A glutamate sits on a strand of the [ribosomal protein bS18]-alanine N-acetyltransferase from Ruminococcus, amid a patch of acidic, aromatic and aliphatic side chains. This patch is the site addressed by the nanobody studied here. All structures and changes in binding come from a computational model, and none has been observed experimentally.

Target sequence: MRQRADILIAGQEDIPEIVKIEEKYIPDGWSEKGFSDWLKNKNTVIFKAVEDGEIIGFVNGSWVLDEAELLNIAVVEKSRRKGVAAMLLEALEKFLREENAGKIFLEVREQNHVAISFYEKNGFEKNGLRKNYYSNPRDNGVLMMKKIKTGE

Starting nanobody: QVKLEESGGGLVQAGGSLRLSCAASERDFDVLAMAWFRQAPGAEREFVAVILWRSGKTYYADSVKGRFTISRDNAKVTVYLQMNNLKREDTAVYFCAVRAINRPPGGGSLLDYWGQGTQVTVSS

Folding the sequences together gives this model.
């Protein structure tokens, strides 16, 4: 069995590799300056998945009090179907629970059925629709939400 | 890029009421939270109230609980602060604050913006 990816908190030094993944897999994704400036803010976190010394995926999120956002998640194509995205999501959720977040929100292209299925399998539920939220190509945004604390 | 415009301040007698509003003028972002802070002369700025944008959940400083109500109009990207039973201690400049994130394309920046403030003066 291959050695599993390590899930680690990422820093500023990891951003160039993360941006390469973002640019390849996420249309109209964040720039290097965008990630760098964003990470300087309070209540932000990036987790990276590392295999054989190489970043093969990442997730980032932010929170205000008990509400959090999952902002980006991507895994390189050759490393998909190994559960890396689920491992990244689990690490983010655990971290956010420790920060006393109670809910995670995200938006996803309505036509991205694979991503929606992934989120639903991991306990997210559809929570709204934003017409024409995405461009290039135009698509609706599906708002999804997961409760990560019991009660409140 | 995001500009916040507070209004509704003024002079009021103790026991009176005021309603503050704060509108965000830019539409290329998603609001995560909007809040009110206040600063009395010679004091540090203090938290008053916040509304979390996705859920509408609200939090208040102990000093204003039961007297102040924060609310929102999602379509206008506007937050309100209804201030009832005002006390002399409520005299301050009230600042609107927003935490937002830019939308794709070009997203990624987490945006913390402050308004210029509106004066509330409570006379005894």
């Amino acid at each position: 069995m291959r050695q599993r990816a390590d899930i680690l908190i990422a820093g500023q030094e990891d951003i160039p590799e993360i941006v390469k993944i973002e640019e390849k897999y996420i249309p109209d994704g964040w720039s290097e300056k965008g990630f760098s400036d964003w990470l300087k803010n309070k209540n932000t976190v990036i987790f990276k998945a590392v295999e054989d010394g190489e970043i093969i995926g990442f997730v980032n999120g932010s929170w205000v009090l008990d509400e959090a956002e999952l902002l980006n998640i991507a895994v390189v194509e050759k490393s998909r179907r190994k559960g890396v995205a689920a491992m990244l999501l689990e690490a983010l959720e655990k971290f956010l629970r420790e920060e006393n977040a109670g809910k995670i929100f995200l938006e996803v292209r309505e036509q991205n059925h694979v991503a929606i299925s992934f989120y639903e399998k991991n306990g997210f539920e559809k929570n709204g629709l934003r017409k024409n939220y995405y461009s290039n190509p135009r698509d609706n945004g599906v708002l999804m939400m997961k409760k990560i604390k019991t009660g409140e | 890029q995001v500009k916040l415009e507070e209004s509704g301040g003024g002079l009021v007698q103790a026991g009176g009421s005021l309603r503050l509003s704060c509108a965000a003028s830019e539409r290329d972002f998603d609001v995560l939270a909007m809040a009110w802070f206040r600063q009395a002369p010679g004091a540090e700025r203090e938290f008053v109230a916040v509304i979390l944008w996705r859920s509408g959940k609200t939090y208040y400083a102990d000093s204003v609980k039961g007297r102040f109500t924060i609310s929102r109009d999602n379509a206008k990207v506007t937050v309100y602060l209804q201030m009832n039973n005002l006390k002399r201690e409520d005299t301050a400049v009230y600042f609107c604050a927003v935490r937002a994130i830019n939308r794709p394309p070009g997203g990624g920046s987490l945006l913390d913006y402050w308004g210029q403030g509106t004066q509330v003066t409570v006379s005894s």

Residues are numbered sequentially along each chain, not by an antibody scheme. Every substitution is in the binder, and each mutant is compared with its parent, the best design so far.

## Mutant 1: positions 33 and 112

A33->S/D112->E is computed to be strongly unfavorable. In CDR1, A33 rests against target V64, which the more polar serine only grazes. In CDR3, E112 loses the marginal contact of D112 with target N41. Poorer nonpolar packing is a plausible cause, although neither substitution is tested alone.

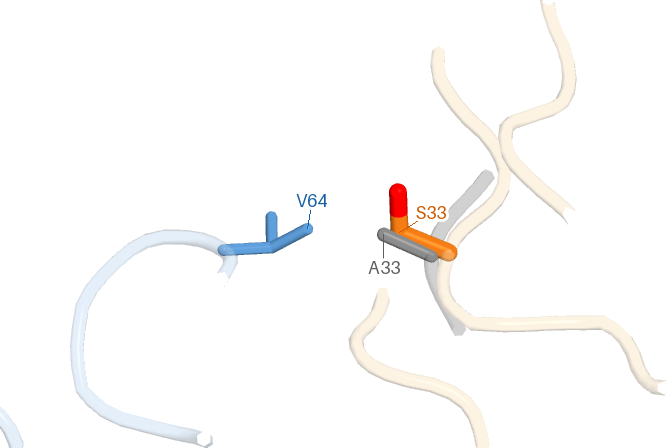
A33->S beside target V64, with the old side chain gray, the new one orange and target residues blue. Throughout, dashed lines are the polar contacts of just the one model drawn; the text counts only contacts that most of the models share.

## Mutant 2: CDR2 and CDR3

With L52->P/Y59->G/R103->G/P104->T, predicted binding is greatly reduced. The parent's CDR2 covers the target stretch from V64 to E67, with L52 supplying packing and Y59 a hydrogen bond to target D66. Binder R103 and P104 lie against target Y133. The mutant cannot be placed reliably, so loss of these contacts is only an inference.

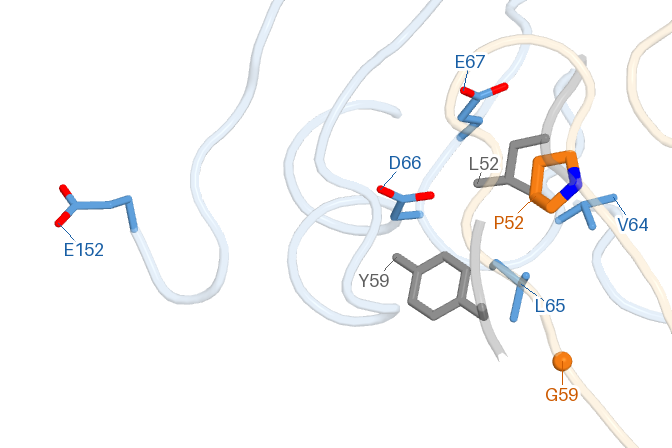
L52->P/Y59->G with target V64, L65, D66 and E67.

## Mutant 3: positions 99 and 105

R99->F/P105->T is strongly disfavored by the calculation. In CDR3, R99 hydrogen-bonds to the backbone of target K42 and leans on target V64. Phenylalanine cannot donate that bond and finds no lasting partner, while T105 retains little of the proline's contact with target D28. A new salt bridge from binder R103 to target E69 evidently does not compensate.

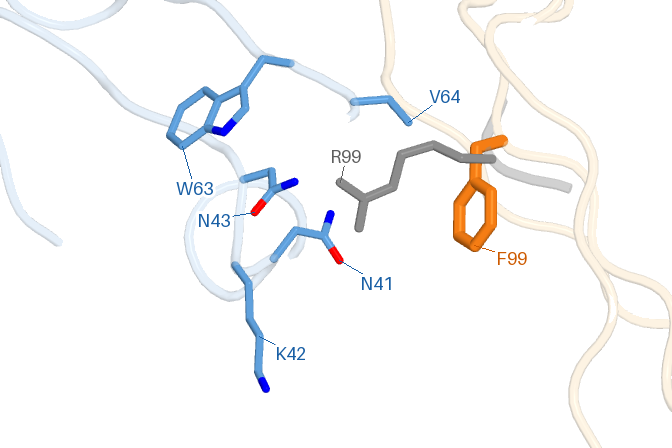
R99->F with target N41, K42, N43 and V64.

## Mutant 4: position 110

L110->Q leaves predicted binding essentially unchanged. The CDR3 glutamine preserves packing against target W38 and a backbone hydrogen bond to target N41, and its amide bonds to target S62. Packing against target N41, L65 and D28 is reduced, perhaps offsetting that gain. The starting design remains the parent.

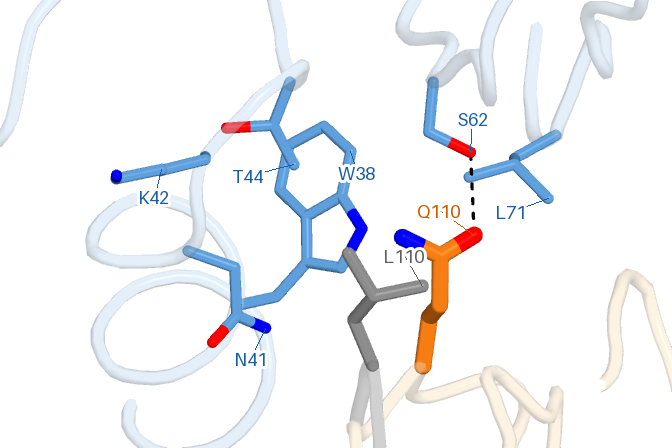
L110->Q with target W38, N41 and S62.

## Mutant 5: position 107

The G107->R mutant is predicted to bind more tightly. Where glycine merely brushes target W30, the CDR3 arginine forms a backbone hydrogen bond to it. The new side chain makes a salt bridge with target E69, lies along target E107 and Y133, and hydrogen-bonds to that tyrosine. A long cation appears to suit this acidic, aromatic surface, even though binder R54 gives up its bridge to target E107. The substitution is carried forward.

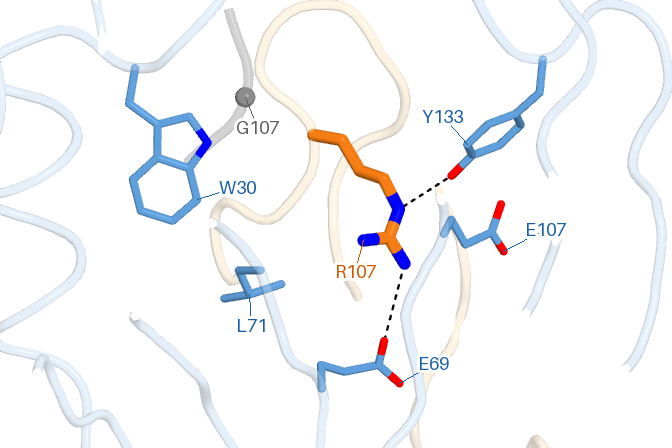
G107->R with target W30, E69, E107 and Y133.

## Mutant 6: positions 102 and 104

N102->K/P104->R is computed to be unfavorable. Binder P104 nestles against target Y133 and Y134, whereas its replacement has no stable contact, and K102 only skims target W30. Binder G106 and R107 also lose hydrogen bonds, suggesting a disturbed CDR3 in which the added charges find no partners.

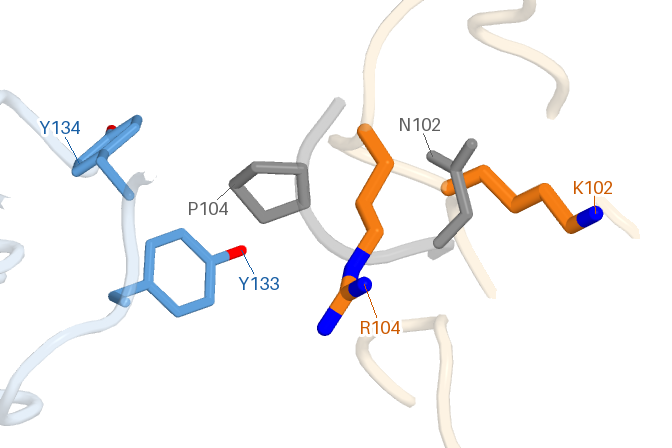
N102->K/P104->R with target Y133 and Y134.

## Mutant 7: positions 30 and 104

For D30->S/P104->R, predicted binding is sharply reduced. In CDR1, serine replaces the aspartate's salt bridge to target R130 with a hydrogen bond. R104 again forfeits the proline's packing, and the CDR3 backbone loses its bonds to target W30. The effects of the two substitutions cannot be separated.

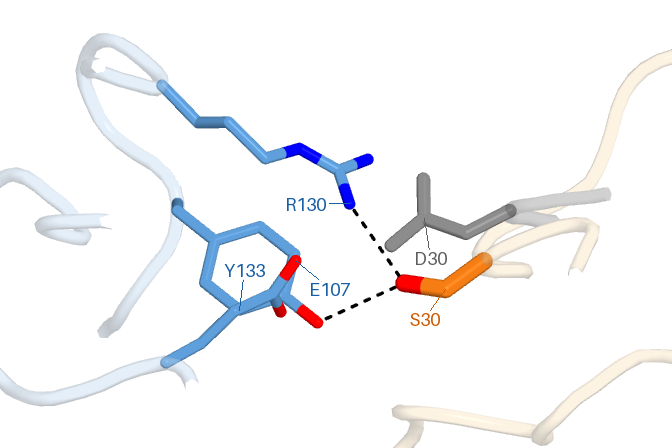
D30->S with target E107, R130 and Y133.

## Mutant 8: CDR2 and position 107

L52->H/R54->V/Y59->L/R107->I is heavily disfavored by the calculation, which yields no dependable pose. In the parent, R54 and R107 both pair with target E69. Aliphatic replacements cannot do so, nor can leucine reproduce the tyrosine's bond to target D66, which may explain the result.

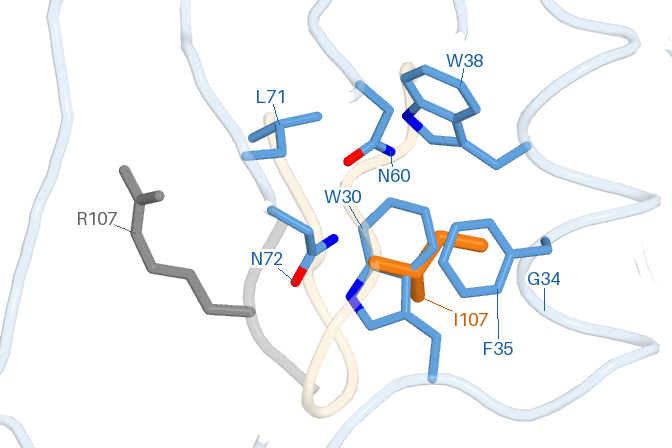
R107->I, laid onto the parent's pose, with target W30, W38, L71 and N72.

## Mutant 9: all three CDRs

The D30->I/L52->Y/R99->I/R103->Q mutant is predicted to bind far more weakly, and its position on the target is uncertain. It removes side chains that bond to target R130 and the K42 backbone. The bulky tyrosine may also crowd target V64, L65 and E67, where leucine fits.

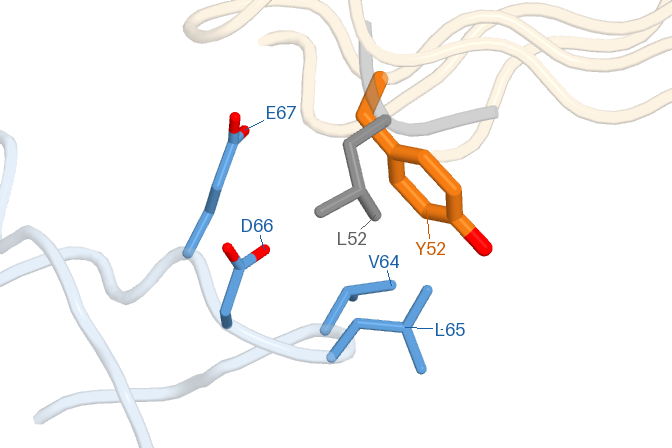
L52->Y with target V64, L65, D66 and E67.

## Mutant 10: positions 54 and 108 to 110

R54->P/G108->T/S109->D/L110->F is computed to be highly unfavorable. Proline cannot maintain the arginine's salt bridge to target E69, and the other substitutions add bulk or charge to the CDR3 segment facing target W38. Without a trustworthy pose, the cause remains open.

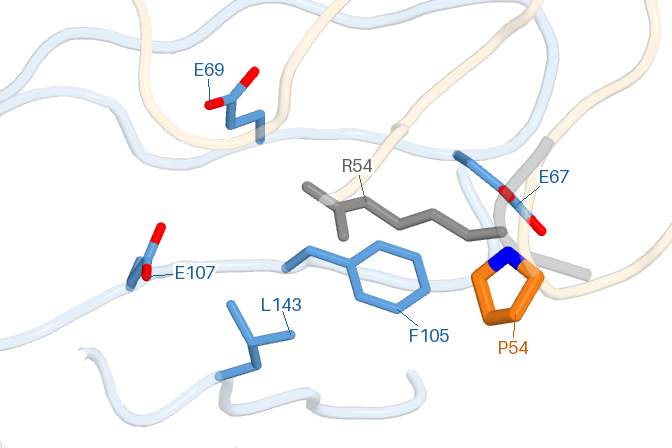
R54->P with target E67, E69, F105 and E107.

## Mutant 11: CDR1 and CDR3

With L32->G/N102->K/P104->R/L110->Q, predicted binding is improved. The old packing of L32 on target E69, P104 on the target tyrosines and L110 on target W38 disappears, and the new residues touch the target only lightly. The binder shifts, however: A33 settles against target V64, R54 regains its bridge to target E107, and R99 bonds to the backbone of target N43.

N102->K/P104->R is disfavored in mutant 6, and L110->Q is neutral in mutant 4. Removing the leucine at position 32 may permit a pose that accommodates them, but no mutant isolates this effect. All four pass into the new parent.

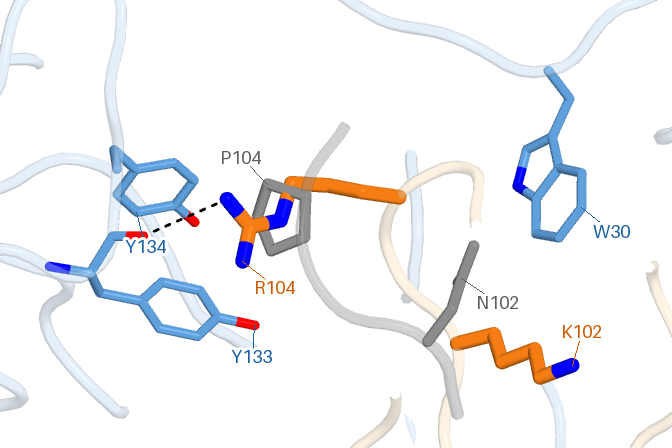
N102->K/P104->R, with the old binder laid onto the new pose, beside target W30, Y133 and Y134.

## Mutant 12: positions 30 and 50

D30->S/V50->I is favored by the calculation. Serine gives up the salt bridge to target R130 but also removes a negative charge near target E107. In CDR2, I50 lightly touches target V64 as well as L65. Relief of repulsion may help in this pose, although D30->S also belongs to the strongly disfavored mutant 7, and these faint contacts do not settle the matter. Both substitutions are kept.

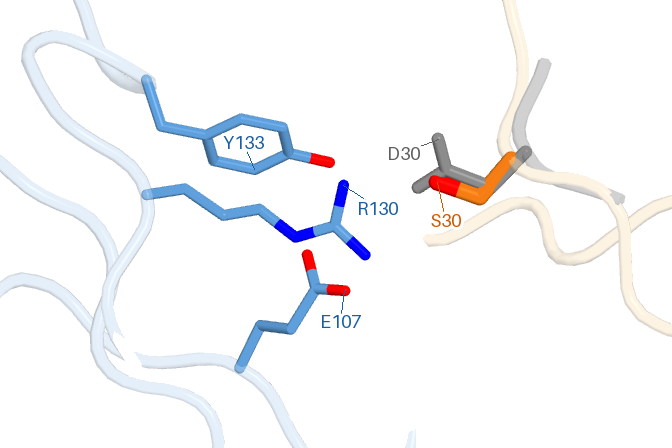
D30->S beside target E107, R130 and Y133.

## Mutant 13: position 103

R103->S greatly reduces predicted binding. In this parent, R103 forms salt bridges with target E69 and E107, hydrogen-bonds to the backbone of target L70, and lies against target L71 and L106. Its own backbone bonds to target N72. Serine offers only a hydrogen bond to target Y133. This single substitution shows the arginine's importance, which probably comes from its combination of reach and charge.

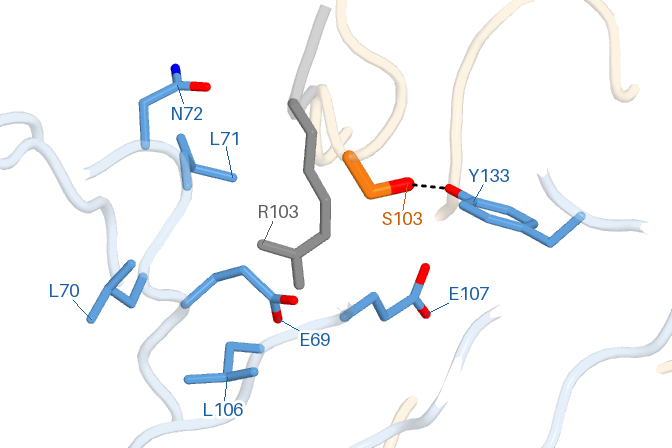
R103->S with target E69, L70, L71, N72, E107 and Y133.

## Mutant 14: positions 30, 52, 103 and 111

S30->H/L52->A/R103->K/L111->E is computed to be very unfavorable, with no reliable placement. Lysine retains the charge of R103 but lacks its branched hydrogen-bonding group. Alanine shortens the side chain resting on target V64, and glutamate replaces a leucine lying against target W38. Any of these could contribute.

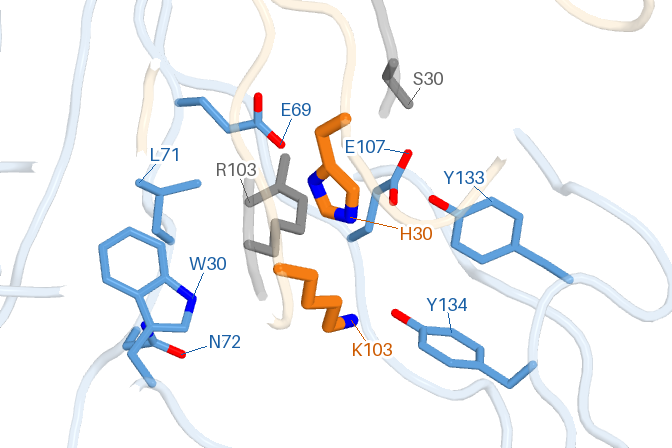
S30->H/R103->K with target W30, E69, E107 and Y133.

## Mutant 15: the latter half of CDR3

The P105->R/G108->Y/Q110->L/L111->D mutant is predicted to bind much more weakly. In the parent, P105 covers target G29 and W30, and L111 covers target W38 and N41. Charged replacements probably suit these surfaces poorly, but the modelled pose is too uncertain to confirm it.

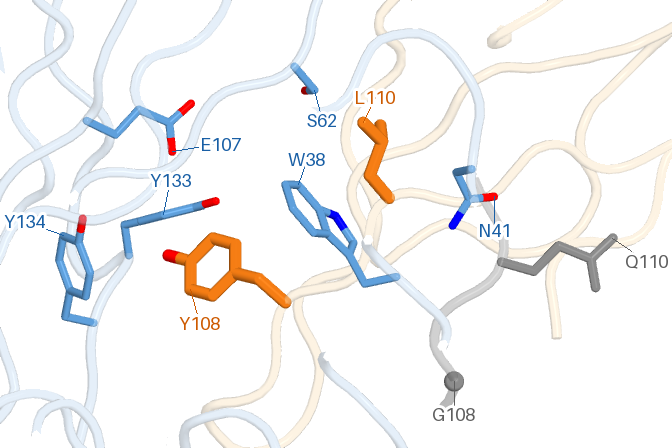
G108->Y/Q110->L, laid onto the parent's pose, with target W38, N41, S62 and Y133.

## Mutant 16: position 109

After S109->A, predicted binding is about the same. The serine's hydrogen bond to the backbone of target G34 is lost, but alanine keeps the packing on target D37 and W38 and the backbone bond to target N41, and adds contact with target W30. The hydroxyl thus appears dispensable. The parent is retained.

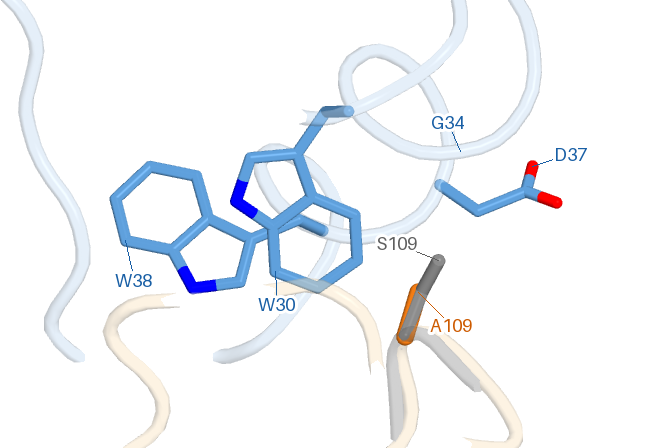
S109->A with target W30, G34, D37 and W38.

## Mutant 17: position 59 and CDR3

Y59->N/P105->W/Q110->G/L111->I is strongly disfavored by the calculation. N59 still meets target L65 but lacks the tyrosine's bond to target D66. W105 lies on target D28 and Y134 instead of G29 and W30, G110 has no persistent contact, and I111 loses the backbone bond to target N41. Binder S55 and R99 also lose hydrogen bonds, suggesting a widespread loss of fit.

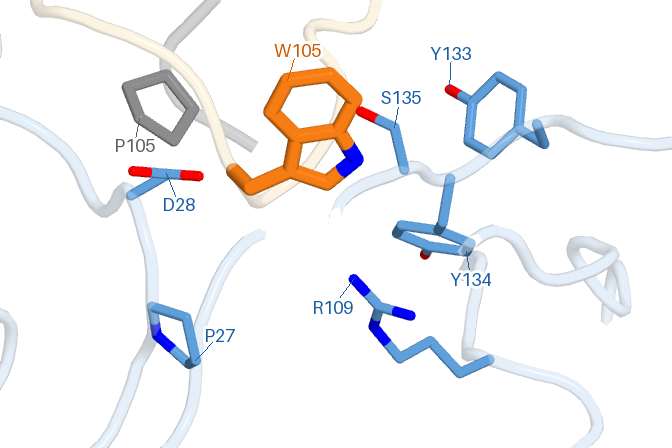
P105->W, with the old binder laid onto the new pose, beside target P27, D28, Y133 and Y134.

## What the target wants

The best design is mutant 12, which carries D30->S/L32->G/V50->I/N102->K/P104->R/G107->R/L110->Q. It is predicted to bind far more tightly than the starting nanobody, and its interface is modelled with confidence.

Final nanobody: QVKLEESGGGLVQAGGSLRLSCAASERDFSVGAMAWFRQAPGAEREFVAIILWRSGKTYYADSVKGRFTISRDNAKVTVYLQMNNLKREDTAVYFCAVRAIKRRPGRGSQLDYWGQGTQVTVSS

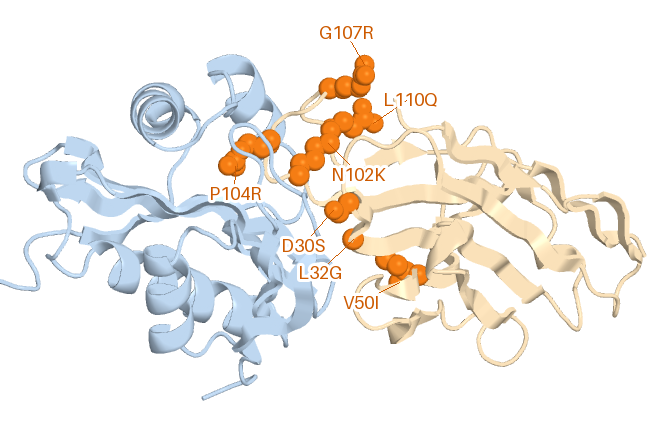
The final complex, with the target pale blue, the binder pale orange and side chains that differ from the start as orange spheres.

The predictions favor arginines that reach target E69 and E107, a role filled in the final design by binder R54 and R103. The evidence is clearest for R103. Arginine at binder position 107 is favorable when introduced, although it is not among the main final contacts. Binder R99 and R104 supply hydrogen bonds to the target backbone.

Around this charged center, the predictions favor a CDR2 matched to target V64 through E67: nonpolar L52 for packing, S55 and Y59 for hydrogen bonds, and cationic K57 for target D66. Binder P105 and L111 provide nonpolar cover for target W30 and W38. Position 109 accepts serine or alanine, and position 110 accepts leucine or glutamine in the starting design.

The calculation disfavors shortening R103 to serine, as well as combinations that remove the interface arginines, replace L52 or Y59, or put an acid at position 111. Preferences at binder positions 30, 102 and 104 appear to depend on the accompanying substitutions, so they are best judged in the context of the whole pose.